# Designing a nanobody against the ribonuclease P protein

A protein surface that mixes charged side chains with exposed hydrophobic ones poses a chemical problem: a binder must displace water from it without leaving buried charges unpaired. Here that surface belongs to the ribonuclease P protein component from Bacteroidota, and the binder is a nanobody.

Target sequence: MGLSFPKKEKLKSKKLIDQLFVEGKSVSNYPIKLIYLKTELPFDVPVQAGFTVPKKNFKSAVKRNRIKRLMRESYRLNKALVFNNSKGSFAFLFLYLGKEMPDYSLVEKNLKAALHKFKKKIEDE

Starting nanobody: QVQLQESGGGLVQPGGSLRLSCAASGFNFEYEDMYWVRQAPEKGLEWVSTIHGFIDKTYYKESVKGRFTVSRDNAKNTLYLQMNSLKPEDAAQYYCATDLDPRNLENSGYRGQGTQVTVSS

Modelled complex:
Amino acid sequence: MGLSFPKKEKLKSKKLIDQLFVEGKSVSNYPIKLIYLKTELPFDVPVQAGFTVPKKNFKSAVKRNRIKRLMRESYRLNKALVFNNSKGSFAFLFLYLGKEMPDYSLVEKNLKAALHKFKKKIEDE
Amino acid sequence: QVQLQESGGGLVQPGGSLRLSCAASGFNFEYEDMYWVRQAPEKGLEWVSTIHGFIDKTYYKESVKGRFTVSRDNAKNTLYLQMNSLKPEDAAQYYCATDLDPRNLENSGYRGQGTQVTVSS
């Protein structure tokens, strides 16, 4: 039912993205890395998520944007895994670490695995 | 199993330079975030620098920015900290770390035994 990815769930704050890189924890399931930070969010949502592809591995903006769309779609369809957590609100940043163009199946499998690792990490705290 | 070994510490004069190394094994070094933290006598651990895995983003404690440079060589599984213009307040045991929670330095991550940096006039 809640498979949309509305504006209020999108991580846009430069300040919060910078905090993620400085203070965030991470989990990985290669080629997907998730950096996460427990923090207050500007809206009443459990998660704000963003997606990035390092220019180091992909010089073409077209290719980077395609990979971002694959990650965004995978997250949108699987966000229920993390939306009803009892540990608070989080900022997420997903990174694609692969050096080759992925298909959706590869992205979805590994992004879902990263979400499961996140759940385990926060339950163990 | 994660193993980290720091080296390159020593005694330098104020204004001097040192380059610390951290040999890493037992994990996928290229993908992991790496950190430098330090501990002066009678003080807690203090974050110094971060270099994120795969991306070229580095971050520094304000008091060392412009003087310290973190870098990594993925072919050698080695993390570096170039320390220039050293001050007496930089004297500390320096540790490299991975899997660190920057909000909880004392009770998170893996770090090696450290290497001592002493700055004396």

All structures and outcomes here are computed predictions, plausible but untested by experiment.

Numbering runs sequentially along each chain rather than by an antibody scheme. Target residues are marked as such, and all others belong to the binder, whose binding loops are CDR1, CDR2 and CDR3. Each step alters the working design, meaning the best so far, and is compared with it.

## Step 1: H52->L and D99->Y

Q: The starting design has no reliable placement on the target, so the contacts of H52 (CDR2) and D99 (CDR3) are unknown. Is H52->L with D99->Y an upgrade?

A: No, a predicted downgrade. The variant cannot be placed either, so no contacts explain the result. The starting design stays.

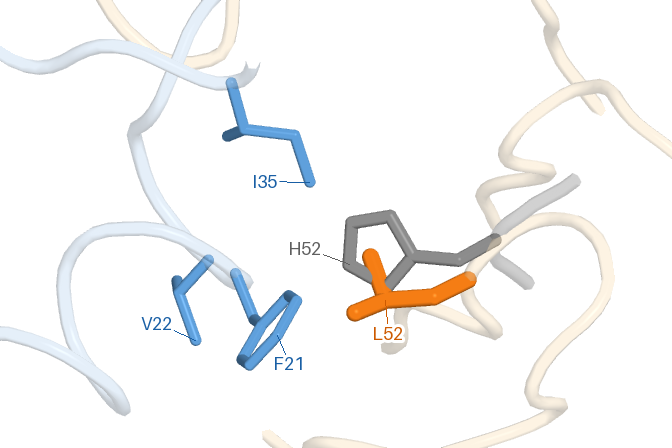
H52->L near target F21, V22 and I35, with the old side chain gray, the new one orange and target residues blue. Dashes in these pictures mark polar contacts in a single prediction; only those that persist from model to model count as bonds in the text.

## Step 2: F54->W and Y59->V

Q: F54 and Y59, both in CDR2, have no known contacts. Does a variant with F54->W and Y59->V gain or lose affinity?

A: It gains predicted affinity and becomes the working design. A definite pose appears: W54 lies against target Y30 and L97, and its backbone hydrogen-bonds to target K56. V59 rests on target F21 and V22. Burying these hydrophobic surfaces probably helps, though neither change can be credited alone.

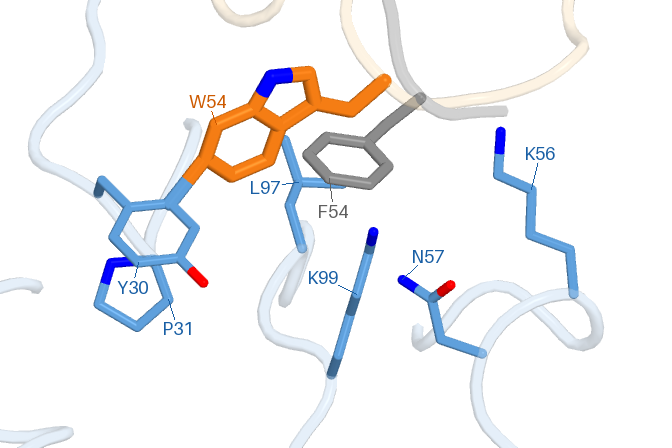
F54->W near target Y30, K56 and L97.

## Step 3: H52->S and R103->Q

Q: H52 lies against target F21 and hydrogen-bonds to its backbone. R103 (CDR3) forms a salt bridge with target E23, leans on target L37 and hydrogen-bonds to the backbone of target K38. If we make H52->S and R103->Q, do we lose affinity?

A: Yes, predicted affinity falls sharply, and both changes are dropped. No reliable pose remains. Serine probably lacks histidine's reach, and neutral glutamine cannot form the salt bridge.

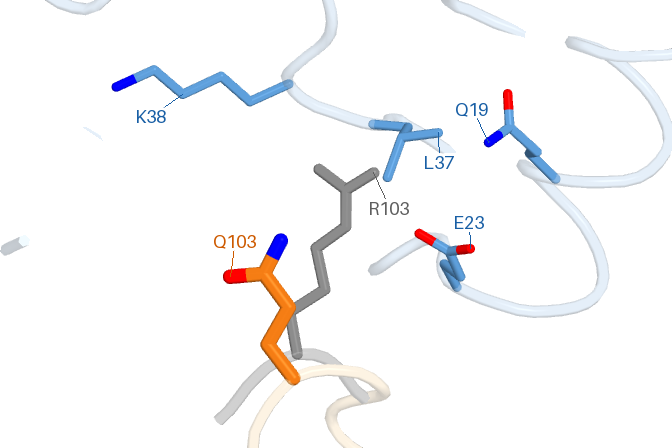
R103->Q near target Q19, E23, L37 and K38.

## Step 4: P102->N and R103->Y

Q: P102 (CDR3) sits against target E23, the charge partner of R103. May I ask whether P102->N with R103->Y reduces the binder's hold?

A: Yes, the modelled hold is greatly reduced, and the pair is discarded. The binder's placement becomes uncertain. Losing proline's rigidity, arginine's charge or both may unsettle the loop.

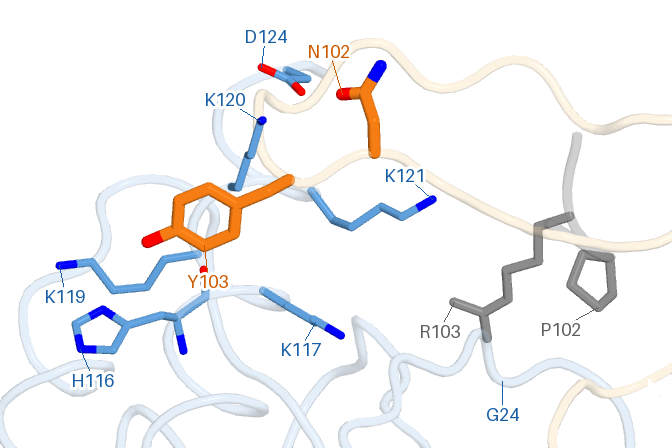
R103->Y and P102->N laid onto the earlier design's pose, near target K117, K120 and K121.

## Step 5: G53->Y and L100->Y

Q: G53 (CDR2) grazes target K33, while L100 (CDR3) has no consistent contact. In terms of binding, is G53->Y with L100->Y an improvement or a regression?

A: A large predicted regression, so neither is kept. There is no dependable pose to inspect, but an aromatic ring may be too bulky for the space around glycine.

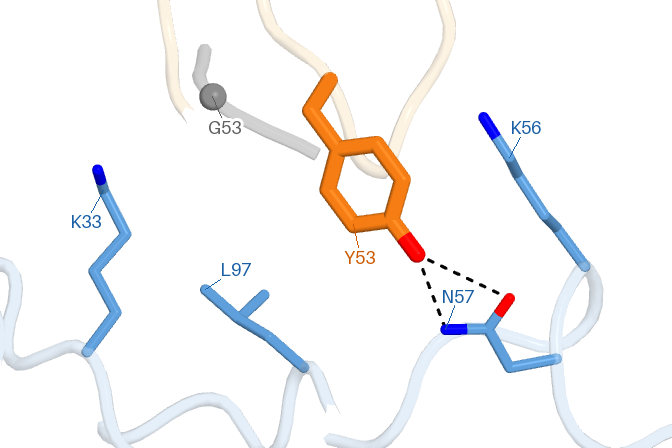
G53->Y near target K33, K56 and L97.

## Step 6: Y31->L and H52->I

Q: Y31 (CDR1) rests on target Y30, and H52 on target F21. Would Y31->L with H52->I be a step backward?

A: Yes, predicted binding worsens greatly, and the working design stands. The variant has no clear pose. Both changes replace a flat ring with a branched chain, which may fit the target's rings poorly, and isoleucine cannot supply histidine's side-chain hydrogen bond.

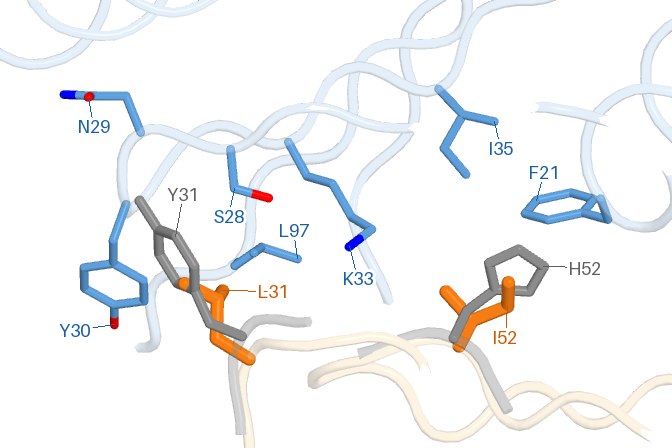
Y31->L and H52->I near target F21, S28 and Y30.

## Step 7: W54->V and P102->R

Q: W54 covers target Y30 and L97, and P102 meets target E23. Is W54->V with P102->R an upgrade?

A: No, a computed downgrade, and it is set aside. Arginine near a glutamate looks attractive, but no trustworthy pose emerges to support that pairing. Valine's branching close to the backbone may suit CDR2 poorly, or CDR3 may miss a nonpolar contact.

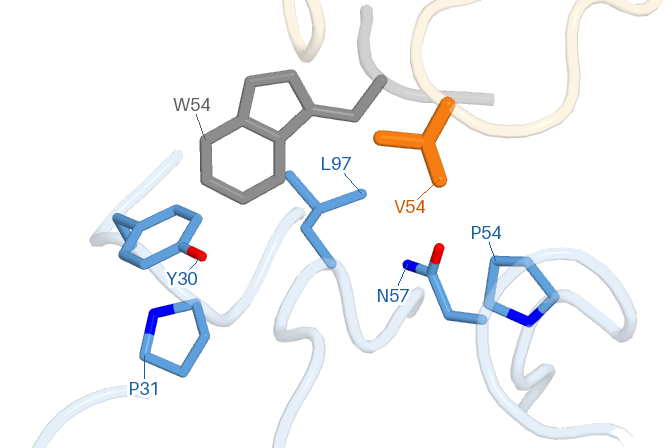
W54->V near target Y30, P31 and L97.

## Step 8: W54->M and P102->I

Q: Again W54 starts on target Y30 and L97, and P102 on target E23. Explain whether W54->M with P102->I gains or loses affinity.

A: Neither; predicted affinity is roughly conserved, and the working design is unchanged. M54 keeps the contact with target L97 but not target Y30, while I102 touches target V22 and E23. Neither tryptophan nor proline appears indispensable, although a gain at one position could mask a loss at the other.

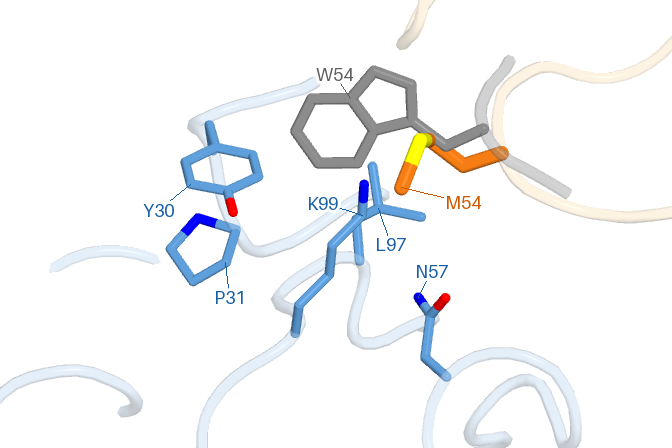
W54->M near target Y30, P31 and L97.

## Step 9: G53->S and P102->G

Q: G53 brushes target K33, and P102 rests on target E23. If we make G53->S and P102->G, do we lose affinity?

A: Yes, computed affinity falls, and the pair is left behind. The pose is no longer well defined. Glycine at 102 removes a packing surface and may loosen CDR3, but this step cannot separate the two changes.

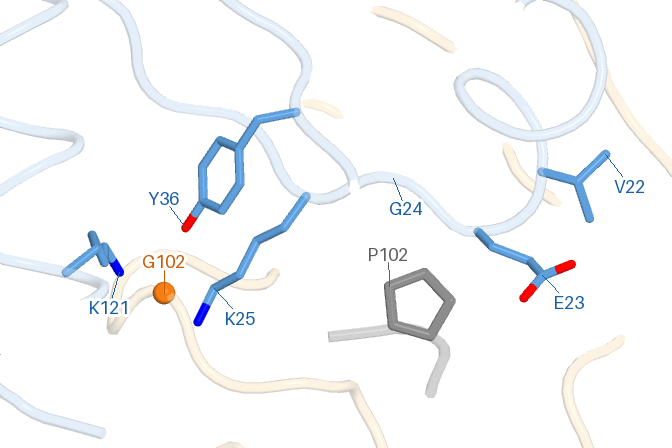
P102->G laid onto the earlier design's pose, near target V22, E23 and G24.

## Step 10: D33->N and P102->K

Q: D33 (CDR1) forms a salt bridge with target K33, and P102 touches target E23. If you don't mind my asking, does D33->N with P102->K weaken the hold?

A: Yes, the predicted hold is much weaker, and neither change is retained. No convincing pose is found. Removing an acid and adding a base plausibly works against binding to a lysine-rich surface.

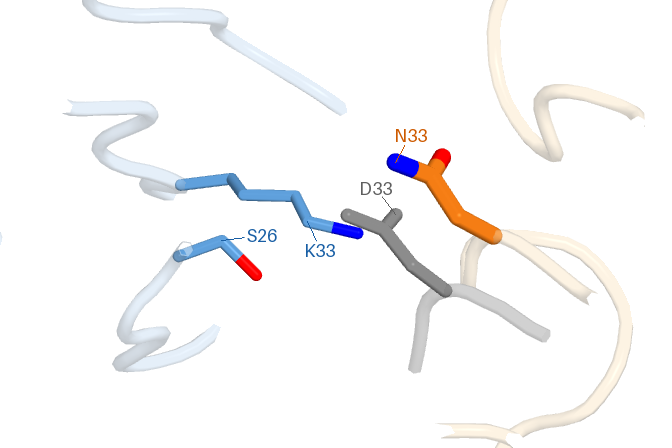
D33->N near target S26 and K33.

## Step 11: W54->G and K57->L

Q: W54 contacts target Y30, K56 and L97, while K57 (CDR2) lies on target F21. For binding, is W54->G with K57->L an improvement or a regression?

A: A large predicted improvement, and both changes enter the working design. G54 only skims target K56 and L97, and L57 takes over the contact with target F21. Leucine probably suits that ring better than charged lysine does, while glycine may let the loop relax. The contacts alone do not account for so large a gain.

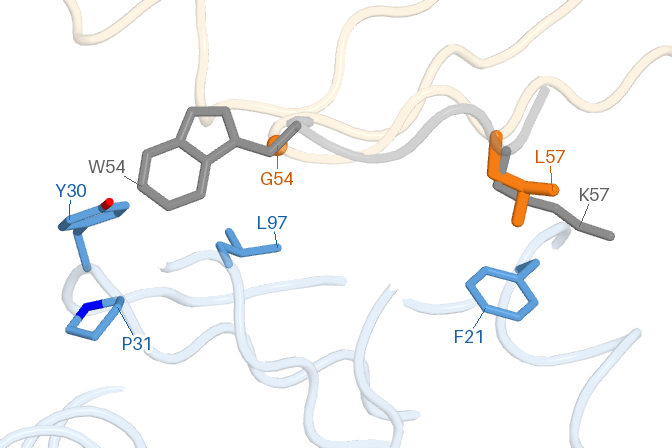
W54->G and K57->L near target F21, Y30 and L97.

## Step 12: G53->A and L100->H

Q: G53 lightly touches target K33 and L97, and L100 now just reaches target K25. Would G53->A with L100->H be a step backward?

A: Yes, modelled binding becomes far worse, so both are dropped. The A53 backbone hydrogen-bonds to target K33, while the Y31 backbone loses its bond to that lysine. H100 still only grazes target K25. This modest reshuffling leaves the size of the loss unexplained.

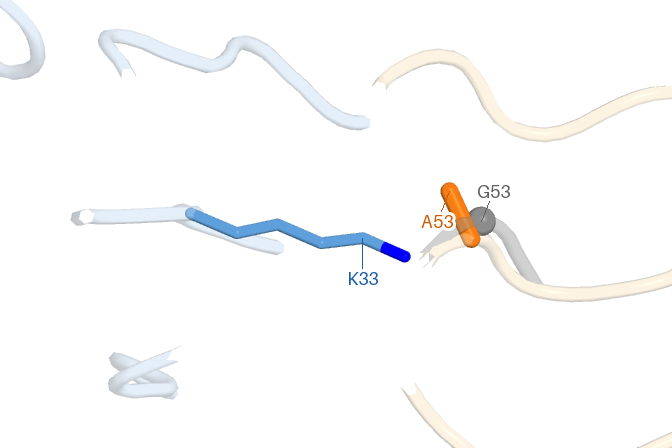
G53->A beside target K33.

## Step 13: G54->V and R103->F

Q: G54 skims target K56 and L97, and R103 engages target E23, L37 and K38. Is G54->V with R103->F an upgrade?

A: No, a severe predicted downgrade, and the working design stays. The variant cannot be placed reliably. Phenylalanine offers neither arginine's charge nor its hydrogen bonding, and valine may strain the CDR2 turn.

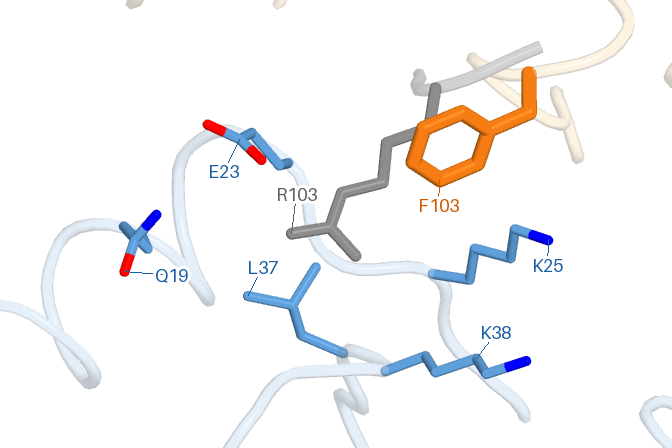
R103->F near target E23, L37 and K38.

## Step 14: G53->S and L105->P

Q: G53 has only glancing contact with target K33 and L97, and L105 (CDR3) has no lasting contact. Explain whether G53->S with L105->P gains or loses affinity.

A: It gains predicted affinity, and both changes are carried forward. S53 hydrogen-bonds to target K33 through its backbone and side chain. P105 stays clear of the target, but R103 adds packing against target E23. The Y31 backbone bond to target K33 disappears, as does D101's packing on target K25.

Serine's hydroxyl, which alanine lacks, may be what helps, or proline may steady CDR3. G53->S also appears in the unfavorable step 9, so the accompanying change or the surrounding sequence seems to matter.

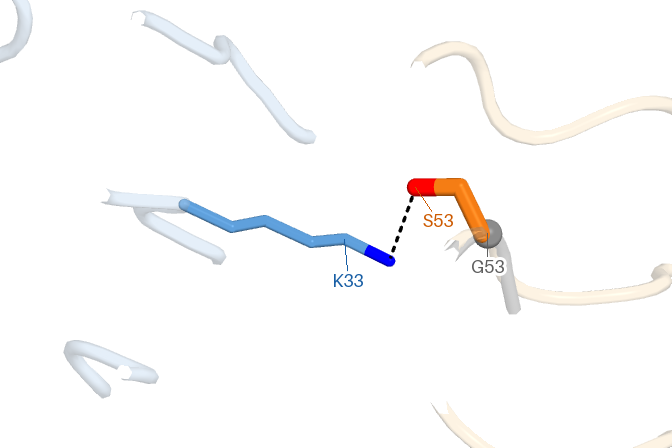
G53->S beside target K33.

## Step 15: D101->E and P102->N

Q: D101 (CDR3) sits near the like charge of target E125, and P102 rests on target E23. If we make D101->E and P102->N, do we lose affinity?

A: Yes, expected affinity falls steeply, and the pair is rejected. The binder shifts: the E101 backbone hydrogen-bonds to target K120, and N102 meets target K117 and K120. H52 and I55 both leave target F21, with H52 moving to target G24 and K25. The new contacts probably fail to repay the lost hydrophobic packing.

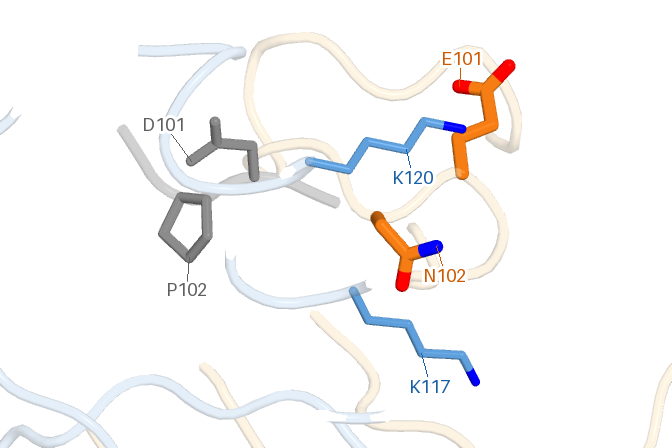
P102->N and D101->E near target K117 and K120, with the old binder laid onto the variant's pose.

## Step 16: L100->I and R103->Q

Q: L100 grazes target K25, while R103 contacts target E23, L37 and K38. Might I ask whether L100->I with R103->Q loosens the binder's hold?

A: Yes, the computed hold is reduced, and neither is adopted. I100 remains marginal, and D101 regains contact with target K25. Q103 still touches target E23, but gives up the salt bridge and the contacts with target L37 and K38, which is the likeliest cause.

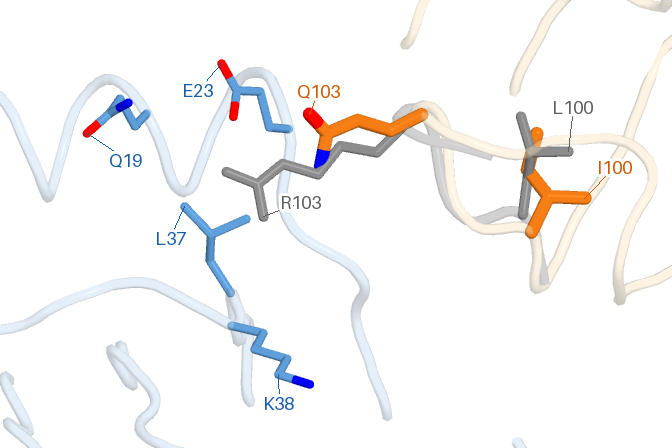
R103->Q and L100->I, shown with target E23, L37 and K38.

## Step 17: L57->A and R103->Q

Q: L57 covers target F21, and R103 pairs with target E23 while reaching target L37 and K38. Is L57->A with R103->Q an improvement or a regression in binding?

A: A large predicted regression, leaving the working design in place. A57 loses touch with the target, and Q103 retains only packing on target E23, although W47 now meets target V22 and V59 meets target F21. Step 16 shares R103->Q and loses less, which suggests that leucine's bulk at 57 matters.

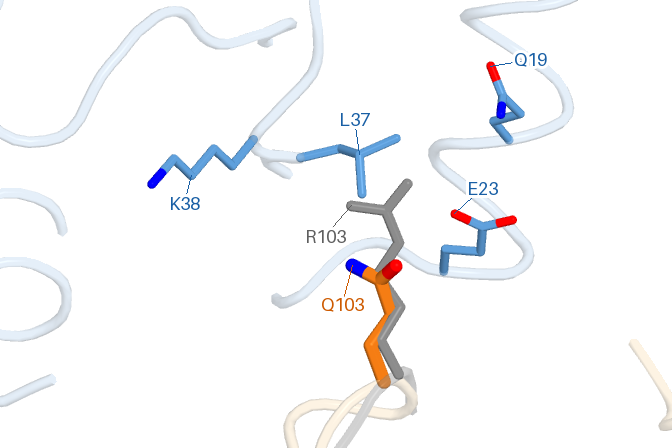
R103->Q with target Q19, E23, L37 and K38.

## Step 18: D33->H and L57->V

Q: D33 hydrogen-bonds to target S26 and forms a salt bridge with target K33, while L57 lies on target F21. Would D33->H with L57->V be a step backward?

A: Yes, predicted binding worsens greatly, and both are discarded. V57 still reaches target F21, but H33 merely rests against target K33. That lysine loses its bonds to S53 and turns to E32 and the Y31 backbone, while E30 pairs with target K99. Disrupting the network around D33 probably costs more than these replacements return, though the shorter valine may contribute.

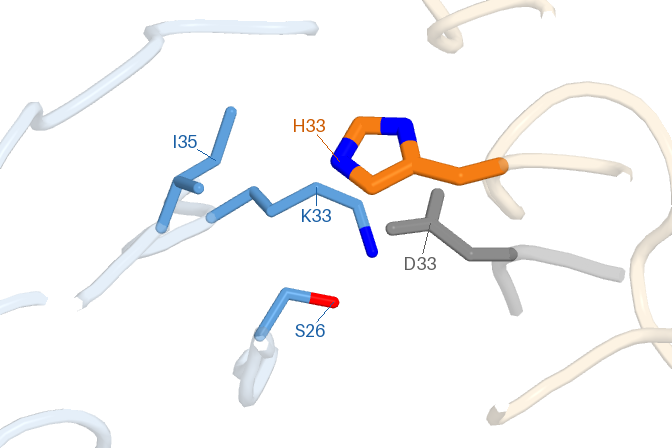
D33->H near target S26, K33 and I35.

## The resulting design

The best design comes from step 14 and is predicted to bind far better than the start, with a confidently modelled interface. Its net changes are G53->S, F54->G, K57->L, Y59->V and L105->P.

Final nanobody: QVQLQESGGGLVQPGGSLRLSCAASGFNFEYEDMYWVRQAPEKGLEWVSTIHSGIDLTVYKESVKGRFTVSRDNAKNTLYLQMNSLKPEDAAQYYCATDLDPRNPENSGYRGQGTQVTVSS

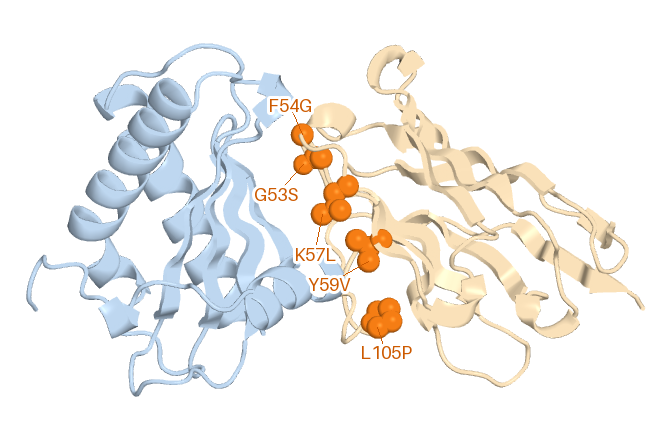
The whole final complex, with the target pale blue, the binder pale orange and side chains that differ from the start as orange spheres.

## What this target wants

Because every step pairs two changes, preferences at single positions are inferences. The predictions favor close packing around target F21 and V22, supplied by nonpolar I55, L57 and V59 and by H52, whose ring also hydrogen-bonds to the target backbone. An aromatic Y31 covers target Y30.

Around that core, they favor matched polar partners: an acid at 33 and a small hydroxyl side chain at 53 for target K33, acids at 56 and 99 for target K56 and K121, and arginine at 103 for target E23, L37 and the K38 backbone. Position 102 appears to suit nonpolar proline or isoleucine, and position 54 needs no side chain when L57 is present.

The predictions disfavor variants that remove the charge at 33 or 103, replace H52, shorten L57, put a bulky ring at 53 or valine at 54, or place glycine, asparagine or a basic residue at 102.